# Fitting an antibody to the ribonuclease P protein

The starting design is an antibody Fv that meets its target, the protein component of ribonuclease P from Bacillota, with both chains.

Target: MEAANRLRKNEDFRKVYKEGNSIANKLLILYIKKNAFDYNRAGFTVSKKVGKSVIRSKVKRRMRESYRLNDSKLLQGYDLVFVARQGCNEATFQEIESALLHLIGKKKLLKK

Starting design: VH: QITLKESGPTLVKPTQTLTLTCTVSGFSLEDYNVHWIRQPPGKALEWLGVIKLGGRKKYNAAFMSRLTITKDNSKNQVVLTMNNMDPVDTATYYCARNEVLRLALDYWGQGTLVTVSS VL: DIQMTQSPSSLSASVGDRVTITCKASQDIYNILAWYQQKPGKAPKLLIYDASIRETGVPDRFSGSGYGTDFTFTISSLQPEDIATYFCQQGLELPWTFGQGTKLEIK

Modelled complex:
Amino acid sequence: MEAANRLRKNEDFRKVYKEGNSIANKLLILYIKKNAFDYNRAGFTVSKKVGKSVIRSKVKRRMRESYRLNDSKLLQGYDLVFVARQGCNEATFQEIESALLHLIGKKKLLKK
Amino acid sequence: QITLKESGPTLVKPTQTLTLTCTVSGFSLEDYNVHWIRQPPGKALEWLGVIKLGGRKKYNAAFMSRLTITKDNSKNQVVLTMNNMDPVDTATYYCARNEVLRLALDYWGQGTLVTVSS
Amino acid sequence: DIQMTQSPSSLSASVGDRVTITCKASQDIYNILAWYQQKPGKAPKLLIYDASIRETGVPDRFSGSGYGTDFTFTISSLQPEDIATYFCQQGLELPWTFGQGTKLEIK
């Protein structure tokens, strides 16, 4: 994922939480807001309740890779934050990817 | 120590407006959503509405014509206003919070009983 | 709105007994369900979230399970201090909705 396509600053995450709408499923919560760019920016959050540092890093990497593999299918102009729920600590990569795509579909962010 | 405390009148006459204040401590209203929930005597809890950390509000459709939730982050206060009170609105009123990472209410106030009668 | 139906409405059991309470959602809520304990005259206390995860400080005798529409809350060995009303809450969609509650009494 290109550097311009990442949410990195805590302030940018907070803005998505404060201004965005949310939707959830088995593994993830998605917060989303329109941005001022012609491209998407994605951020990934794993709370300490998901597990220890090694587990959280693994889950975060899987969410980020799931997003990267599918971002070409998405409508653009949004800031997105994916939040891992505790079930992610035992989830496979395929389960996390399926959950990510499910939320994207429910928010109608797929290109036609 | 995380606390929420509801305050306001305990007796309201029919048709009057109820105003309740939830005062919070130990956390910032900029970081948490605050919900209002009520419990009529001997009945199930009813969700009234939420004011989100960014100030957006959502109301239960059953109450939305009479319900307003506001907040002042600097005063640590969330205010519930409910118009045109009726005896069926007699209940214990709670404020409670959730964090953006969880879909559950981890801290609740003690509640305040509001009686609506002539 | 998602309706939550809880059973039984009341329950009497002895200290040491295994207690089971069920909650049924009117539609699939995945595992987005919480259980609360409300002791007489007190605020509700979160015990379990995401159907099965105990909140910090909650004793191991409290557990939850389920997925989809059918959920179970269990106290493995009832203690005198567990006298309370227990209720579930779905967190998938606003309005968040609650079960009617189960009043637990000790014989």

Numbering runs sequentially along each chain, not by an antibody scheme. The heavy-chain CDR-H1 and CDR-H2 loops cover the target from Arg14 to Asn21, while CDR-H3 lies across its strands. Light-chain residues surround target Arg85 and reach target Asn25, Lys26 and Gln86.

All structures and outcomes here are computed predictions, untested by experiment. Each design is made from and compared with the baseline, the best design so far.

## Design 1

Q: Light-chain Asp50 forms a salt bridge with target Arg85, and light-chain Ile53 rests against target Gln86. How does Asp50→Glu/Ile53→Leu change binding?

A: It sharply erodes predicted binding, and no reliable placement emerges. The longer glutamate may misalign the salt bridge, but neither change is isolated.

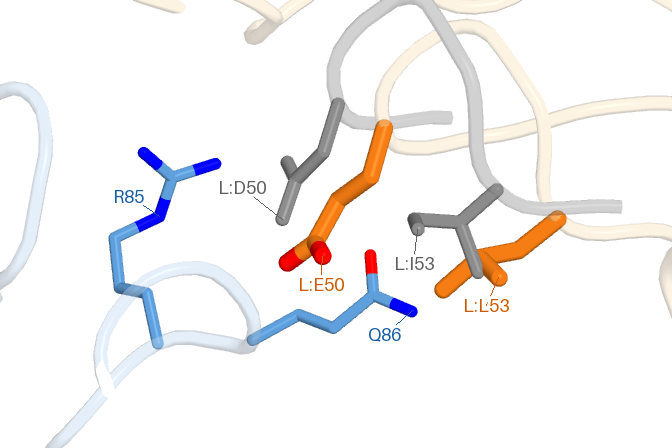
Light-chain Asp50→Glu/Ile53→Leu near target Arg85 and Gln86, with old side chains gray, new ones orange and target residues blue. Each close-up shows one of several predicted models, with close polar atoms joined by dashes; the text counts only contacts that most of the models share.

## Design 2

Q: Light-chain Tyr30 lies against target Asn25 and Lys26, and light-chain Ile32 against target Arg85. What does Tyr30→Thr/Ile32→Ala do to binding?

A: It greatly impairs modelled binding, leaving the new contacts uncertain. Smaller side chains probably cover these target loops less well.

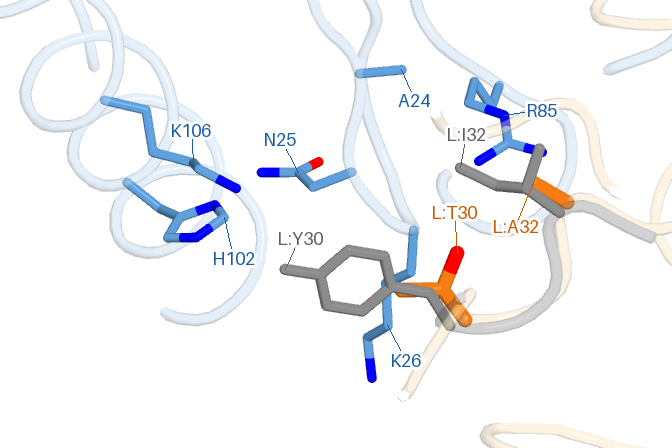
Light-chain Tyr30→Thr/Ile32→Ala near target Asn25, Lys26 and Arg85.

## Design 3

Q: Heavy-chain Lys52 has no steady contact, while heavy-chain Leu53 meets target Tyr17 and Lys18. Should Lys52→Leu/Leu53→Met bind worse than the baseline?

A: No, it is predicted to bind better, and both changes carry forward. Met53 keeps the same partners, and Leu52 grazes target Gly20. Heavy-chain Lys58 gains a hydrogen bond to that glycine's backbone, while heavy-chain Arg56 loses one to target Asn21. Removing a positive charge near a basic helix may help.

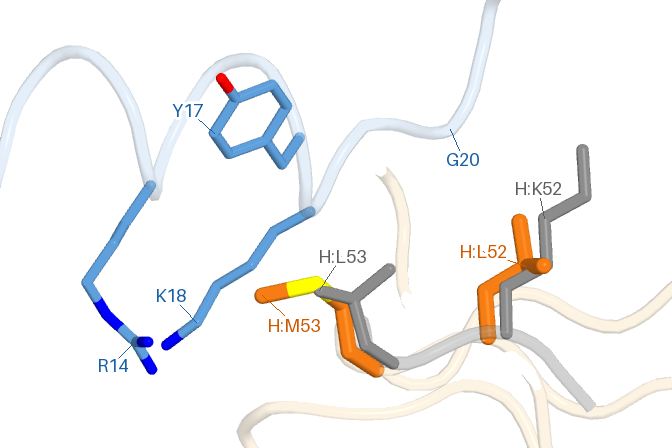
Heavy-chain Lys52→Leu/Leu53→Met near target Tyr17, Lys18 and Gly20.

## Design 4

Q: Heavy-chain Gly54 grazes target Lys18. Heavy-chain Val100 contacts target Tyr17, and its backbone hydrogen-bonds to target Tyr31. Is binding better after Gly54→Ser/Val100→Ile?

A: No, it is predicted to be far worse, with no dependable arrangement. Both changes add bulk where room may be limited.

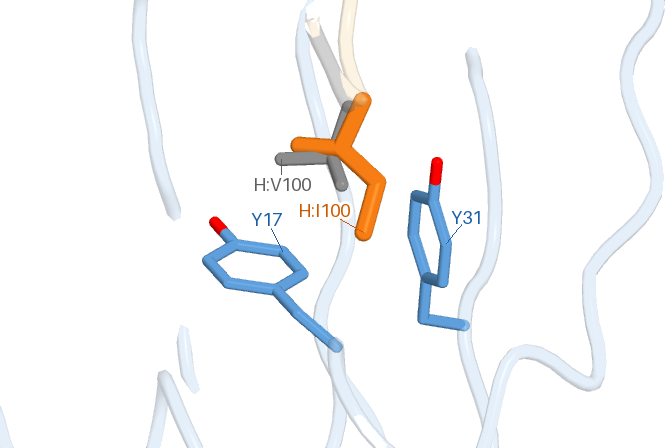
Heavy-chain Val100→Ile, laid onto the earlier design's pose, near target Tyr17 and Tyr31.

## Design 5

Q: Heavy-chain Leu52 brushes target Gly20, heavy-chain Leu101 sits on target Thr45 and Val83, and light-chain Leu92 skims target Ala24. Does heavy-chain Leu52→Tyr/Leu101→Phe with light-chain Leu92→Ala compromise binding?

A: Yes, predicted binding is severely compromised. Tyr52 presses against target Gly20, Phe101 adds target Tyr17, and Ala92 has no steady partner. Heavy-chain Lys58 loses its hydrogen bond, and heavy-chain Leu103 leaves target Ile29, suggesting that the loops shift unfavorably.

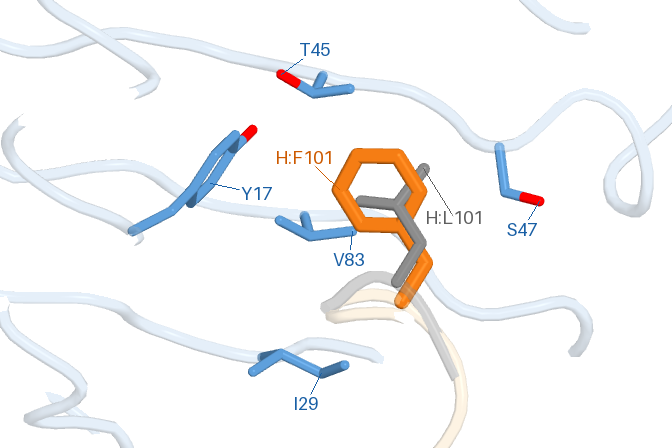
Heavy-chain Leu101→Phe near target Tyr17, Thr45 and Val83.

## Design 6

Q: Heavy-chain Met53 contacts target Tyr17 and Lys18, heavy-chain Leu101 covers target Thr45 and Val83, and light-chain Glu55 just reaches target Lys49. True or false: heavy-chain Met53→Lys/Leu101→Met with light-chain Glu55→Tyr would favor binding.

A: False; it is expected to strongly disfavor binding. The contacts are unresolved, but adding a base and removing an acid near target lysines may be costly.

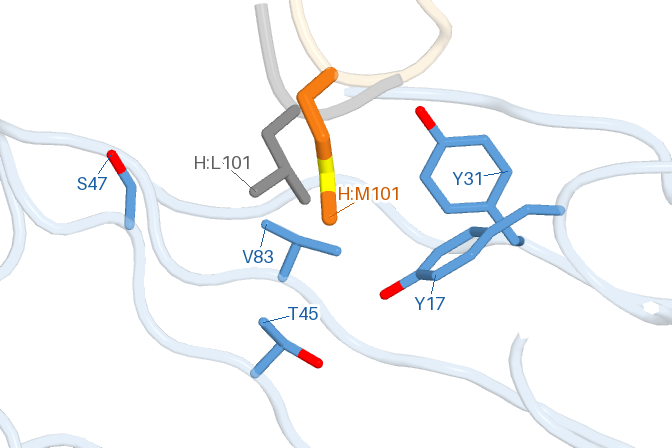
Heavy-chain Leu101→Met near target Tyr17, Thr45 and Val83.

## Design 7

Q: Heavy-chain Gly54 skims target Lys18, and heavy-chain Lys58 hydrogen-bonds to the backbone of target Gly20. How does Gly54→Ala/Lys58→Glu change binding?

A: It greatly erodes computed binding, and the placement becomes uncertain. Glutamate cannot donate lysine's hydrogen bond, and alanine may crowd the helix; either could contribute.

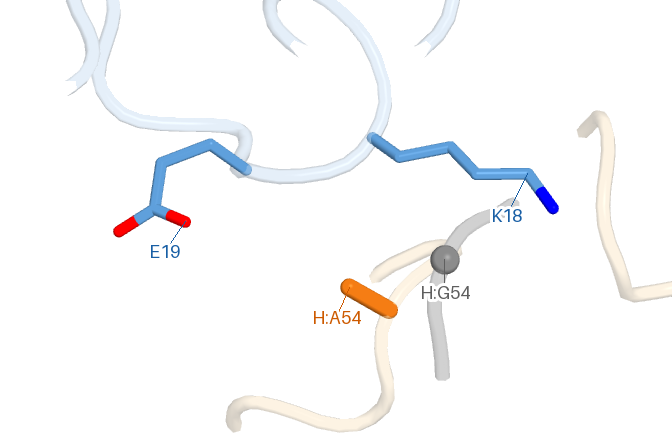
Heavy-chain Gly54→Ala near target Lys18 and Glu19.

## Design 8

Q: Heavy-chain Leu101 covers target Thr45 and Val83, and light-chain Asp50 pairs with target Arg85. What does Leu101→Glu/Asp50→Glu do to binding?

A: It severely impairs predicted binding, with no trustworthy structure. Burying a charge against valine is probably costly, and Asp50→Glu also featured in design 1.

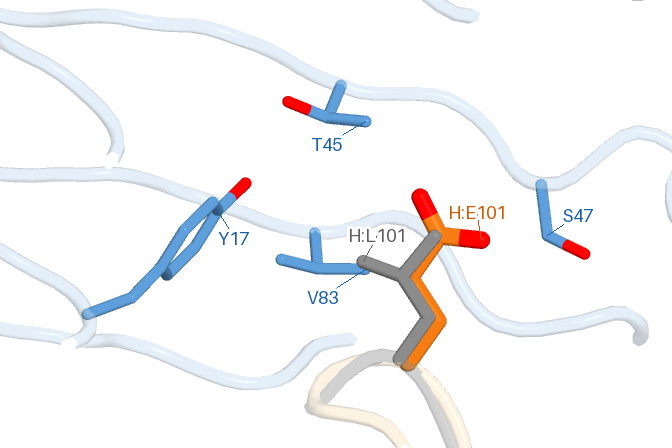
Heavy-chain Leu101→Glu near target Thr45, Ser47 and Val83.

## Design 9

Q: The backbone of heavy-chain Glu30 hydrogen-bonds to target Arg14. Light-chain Tyr30 meets target Asn25 and Lys26, and light-chain Asp50 pairs with target Arg85. Should heavy-chain Glu30→Gln with light-chain Tyr30→Ser/Asp50→Trp bind worse?

A: Yes, it is predicted to bind far worse than the baseline and cannot be placed reliably. Giving up both the tyrosine's packing and the salt bridge is a plausible cause.

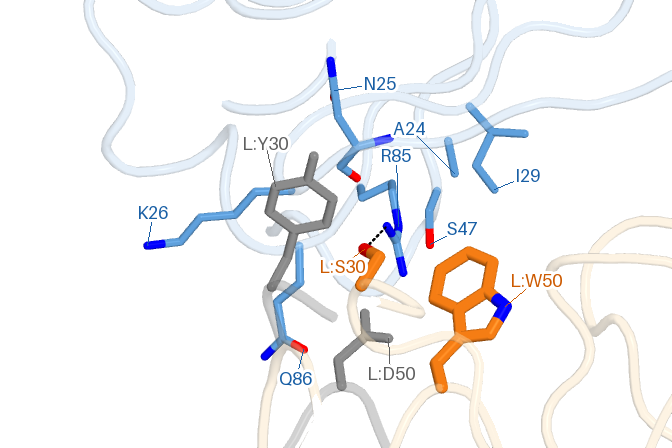
Light-chain Tyr30→Ser/Asp50→Trp near target Asn25, Lys26 and Arg85.

## Design 10

Q: Heavy-chain Gly54 brushes target Lys18, and light-chain Ile32 leans on target Arg85. Is binding better after Gly54→Ala/Ile32→Tyr?

A: No, modelled binding is much worse, and the contacts are unclear. Tyrosine may overfill the space beside the arginine, though replacing the glycine is again suspect.

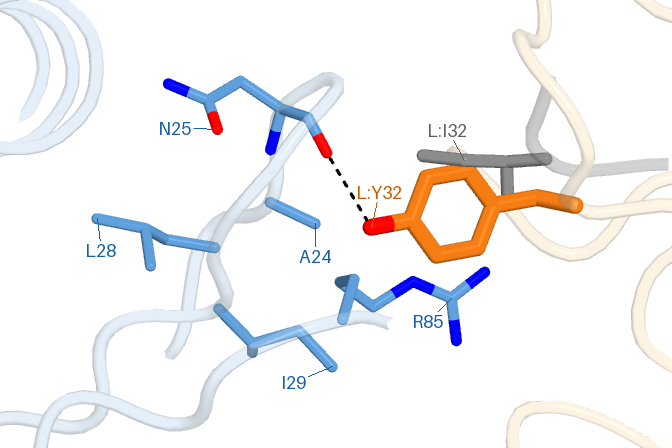
Light-chain Ile32→Tyr near target Asn25, Ile29 and Arg85.

## Design 11

Q: Heavy-chain Met53 meets target Tyr17 and Lys18, light-chain Asn31 hydrogen-bonds to target Arg85, and light-chain Ile53 touches target Gln86. Does heavy-chain Met53→Asp with light-chain Asn31→Asp/Ile53→His compromise binding?

A: Yes, predicted binding falls steeply, with no settled arrangement. Lost nonpolar packing may outweigh any attraction between the new acids and this basic surface.

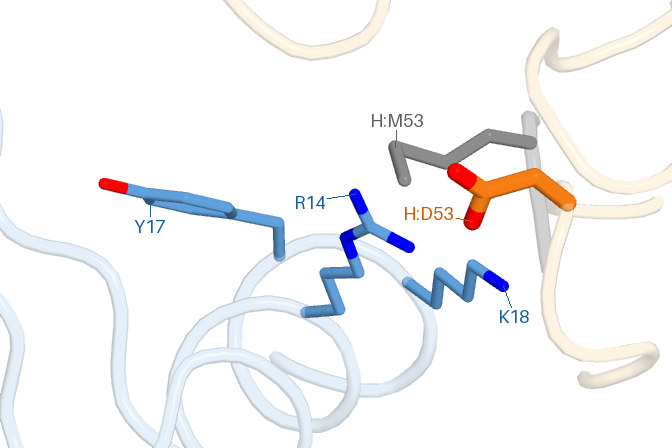
Heavy-chain Met53→Asp near target Arg14, Tyr17 and Lys18.

## Design 12

Q: Heavy-chain Glu30 hydrogen-bonds through its backbone to target Arg14, and heavy-chain Gly54 grazes target Lys18. True or false: Glu30→Tyr/Gly54→Tyr would favor binding.

A: False; it is predicted to strongly disfavor binding, leaving the geometry uncertain. Every Gly54 replacement so far fares badly, suggesting a tight space or a backbone shape that needs glycine.

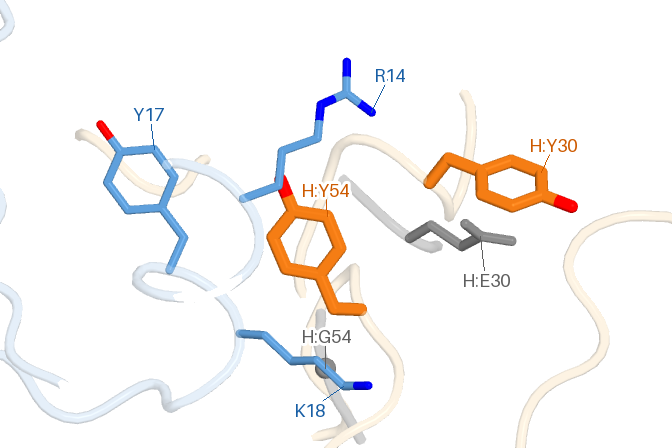
Heavy-chain Glu30→Tyr/Gly54→Tyr near target Arg14, Tyr17 and Lys18.

## Design 13

Q: Light-chain Thr56 and Leu92 lightly touch target Lys49 and Ala24, respectively. How does Thr56→Asn/Leu92→Phe change binding?

A: It sharply erodes computed binding. Both new residues keep the same glancing contacts, which leaves the drop unexplained.

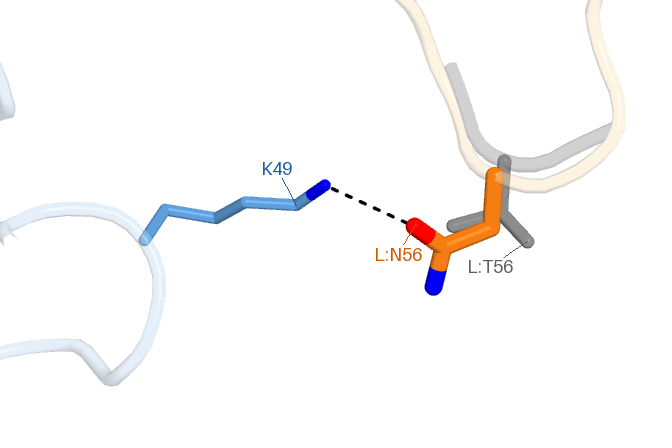
Light-chain Thr56→Asn near target Lys49.

## Design 14

Q: Heavy-chain Arg56 hydrogen-bonds to the backbone of target Glu19, and light-chain Ile32 rests on target Arg85. What does Arg56→Gln/Ile32→Asn do to binding?

A: It greatly impairs predicted binding, and no clear placement emerges. Smaller, larger and polar replacements for Ile32 now all accompany losses, hinting at a close nonpolar fit, although none is tried alone.

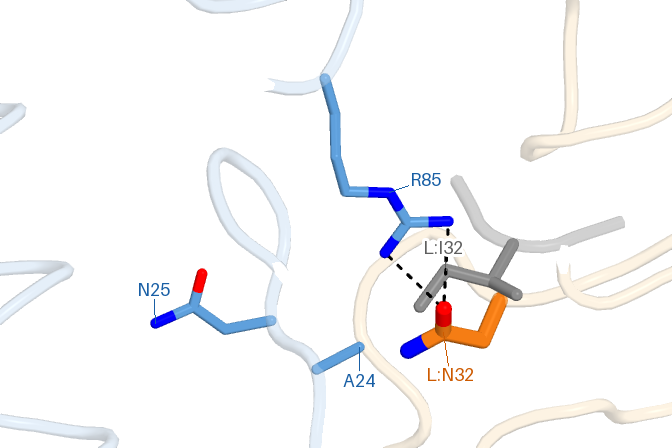
Light-chain Ile32→Asn near target Ala24, Asn25 and Arg85.

## Design 15

Q: Heavy-chain Gly54 skims target Lys18, and light-chain Glu55 skims target Lys49. Should Gly54→Ser/Glu55→Gln bind worse than the baseline?

A: Yes, it is expected to bind far worse, with no reliable contacts to inspect. This fits a need for glycine, though neutralizing an acid near lysine may also matter.

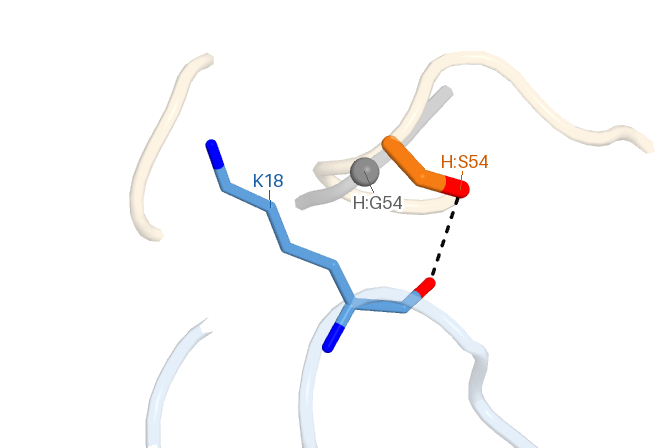
Heavy-chain Gly54→Ser near target Lys18.

## Design 16

Q: Neither heavy-chain Asn98 in CDR-H3 nor light-chain Trp96 in CDR-L3 touches the target consistently. Is binding better after Asn98→Arg/Trp96→Tyr?

A: Yes, predicted binding is better, and both changes join the baseline. Arg98 hydrogen-bonds to target Tyr31, Tyr96 has no steady partner, and heavy-chain Leu103 gains contact with target Arg85. Arginine's reach may help, but an indirect effect of Tyr96 is also possible.

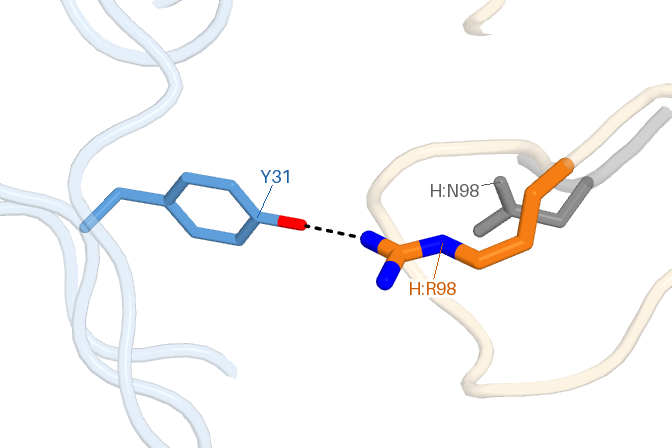
Heavy-chain Asn98→Arg near target Tyr31.

## Design 17

Q: Heavy-chain Glu30 now only brushes target Arg14 and Lys18, while heavy-chain Leu101 covers target Thr45 and Val83. Does Glu30→Asp/Leu101→Phe compromise binding?

A: No, modelled binding is about the same, and the baseline stays. The Asp30 backbone hydrogen-bonds to target Arg14, and Phe101 adds target Tyr17, without a clear benefit. Phenylalanine seems tolerated here, which points toward the other changes in design 5.

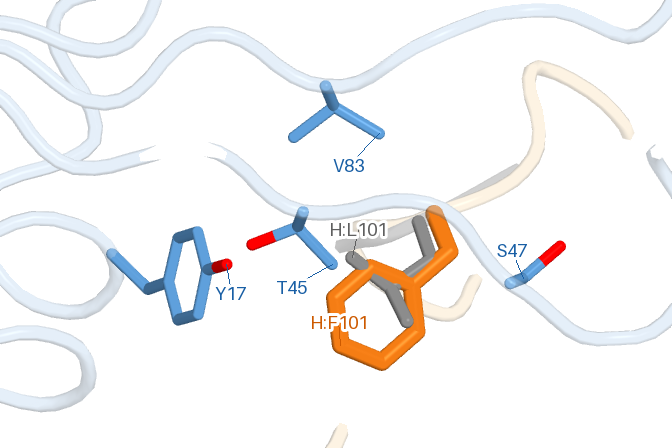
Heavy-chain Leu101→Phe near target Tyr17, Thr45 and Val83.

## Design 18

Q: Heavy-chain Leu52 now rests on target Gly20. Heavy-chain Arg56 forms a salt bridge with target Glu19 and hydrogen-bonds to its backbone, while heavy-chain Arg102 lies against the similarly charged target Lys49. True or false: Leu52→Thr/Arg56→Tyr/Arg102→Asp would favor binding.

A: True; predicted binding improves greatly, and all three changes are kept. Asp102 forms a salt bridge with target Lys49, Tyr56 lies along target Lys18 and Glu19, and Thr52 hydrogen-bonds to the backbone of target Lys18, as does heavy-chain Gly54. Heavy-chain Met53 and Leu103 gain target Arg14 and Ala24, respectively.

Heavy-chain Arg98 loses its bond to target Tyr31, and light-chain Glu55 loses a salt bridge to target Lys49. Turning repulsion into attraction and seating CDR-H2 more closely probably outweigh these losses, though no single change can take the credit.

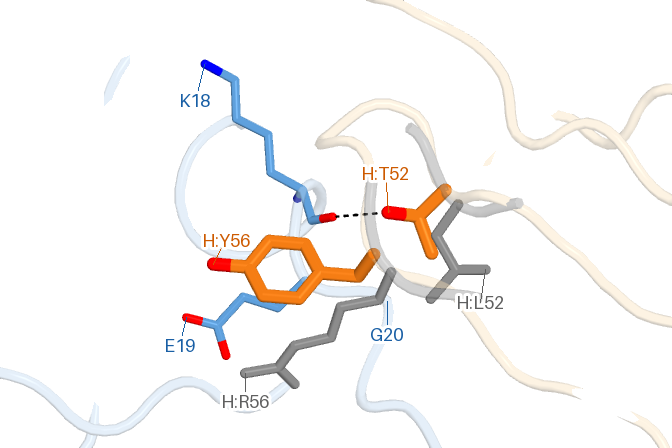
Heavy-chain Leu52→Thr/Arg56→Tyr near target Lys18, Glu19 and Gly20.

## What this target wants from a binder

Design 18 is the best overall, predicted to bind far better than the start.

Final design: VH: QITLKESGPTLVKPTQTLTLTCTVSGFSLEDYNVHWIRQPPGKALEWLGVITMGGYKKYNAAFMSRLTITKDNSKNQVVLTMNNMDPVDTATYYCARREVLDLALDYWGQGTLVTVSS VL: DIQMTQSPSSLSASVGDRVTITCKASQDIYNILAWYQQKPGKAPKLLIYDASIRETGVPDRFSGSGYGTDFTFTISSLQPEDIATYFCQQGLELPYTFGQGTKLEIK

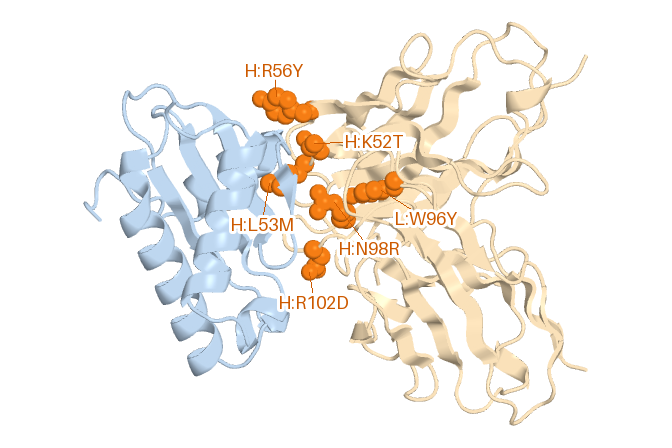
The final complex, with the target pale blue, the binder pale orange and side chains that differ from the start as orange spheres.

Along the target's Arg14 to Gly20 stretch, the predictions favor a closely seated heavy chain: acidic Asp31, small polar Thr52, Met53 and Tyr56 for packing, glycine at 54, and Lys58 as a hydrogen-bond donor. Over the target's strands they favor nonpolar heavy-chain Val100, Leu101 and Leu103, with phenylalanine tolerated at 101 and an acid at 102 facing target Lys49.

Around target Arg85, they favor keeping light-chain Asn31, Ile32 and Asp50, which supply a hydrogen bond, nonpolar packing and a salt bridge. Light-chain Tyr30 and Ile53 cover the neighboring surface.

The predictions argue against replacing heavy-chain Gly54, putting charges at heavy-chain 53 or 101, shrinking light-chain Tyr30, or altering light-chain Ile32 or Asp50. Because the changes always come in combination, each of these preferences remains an inference.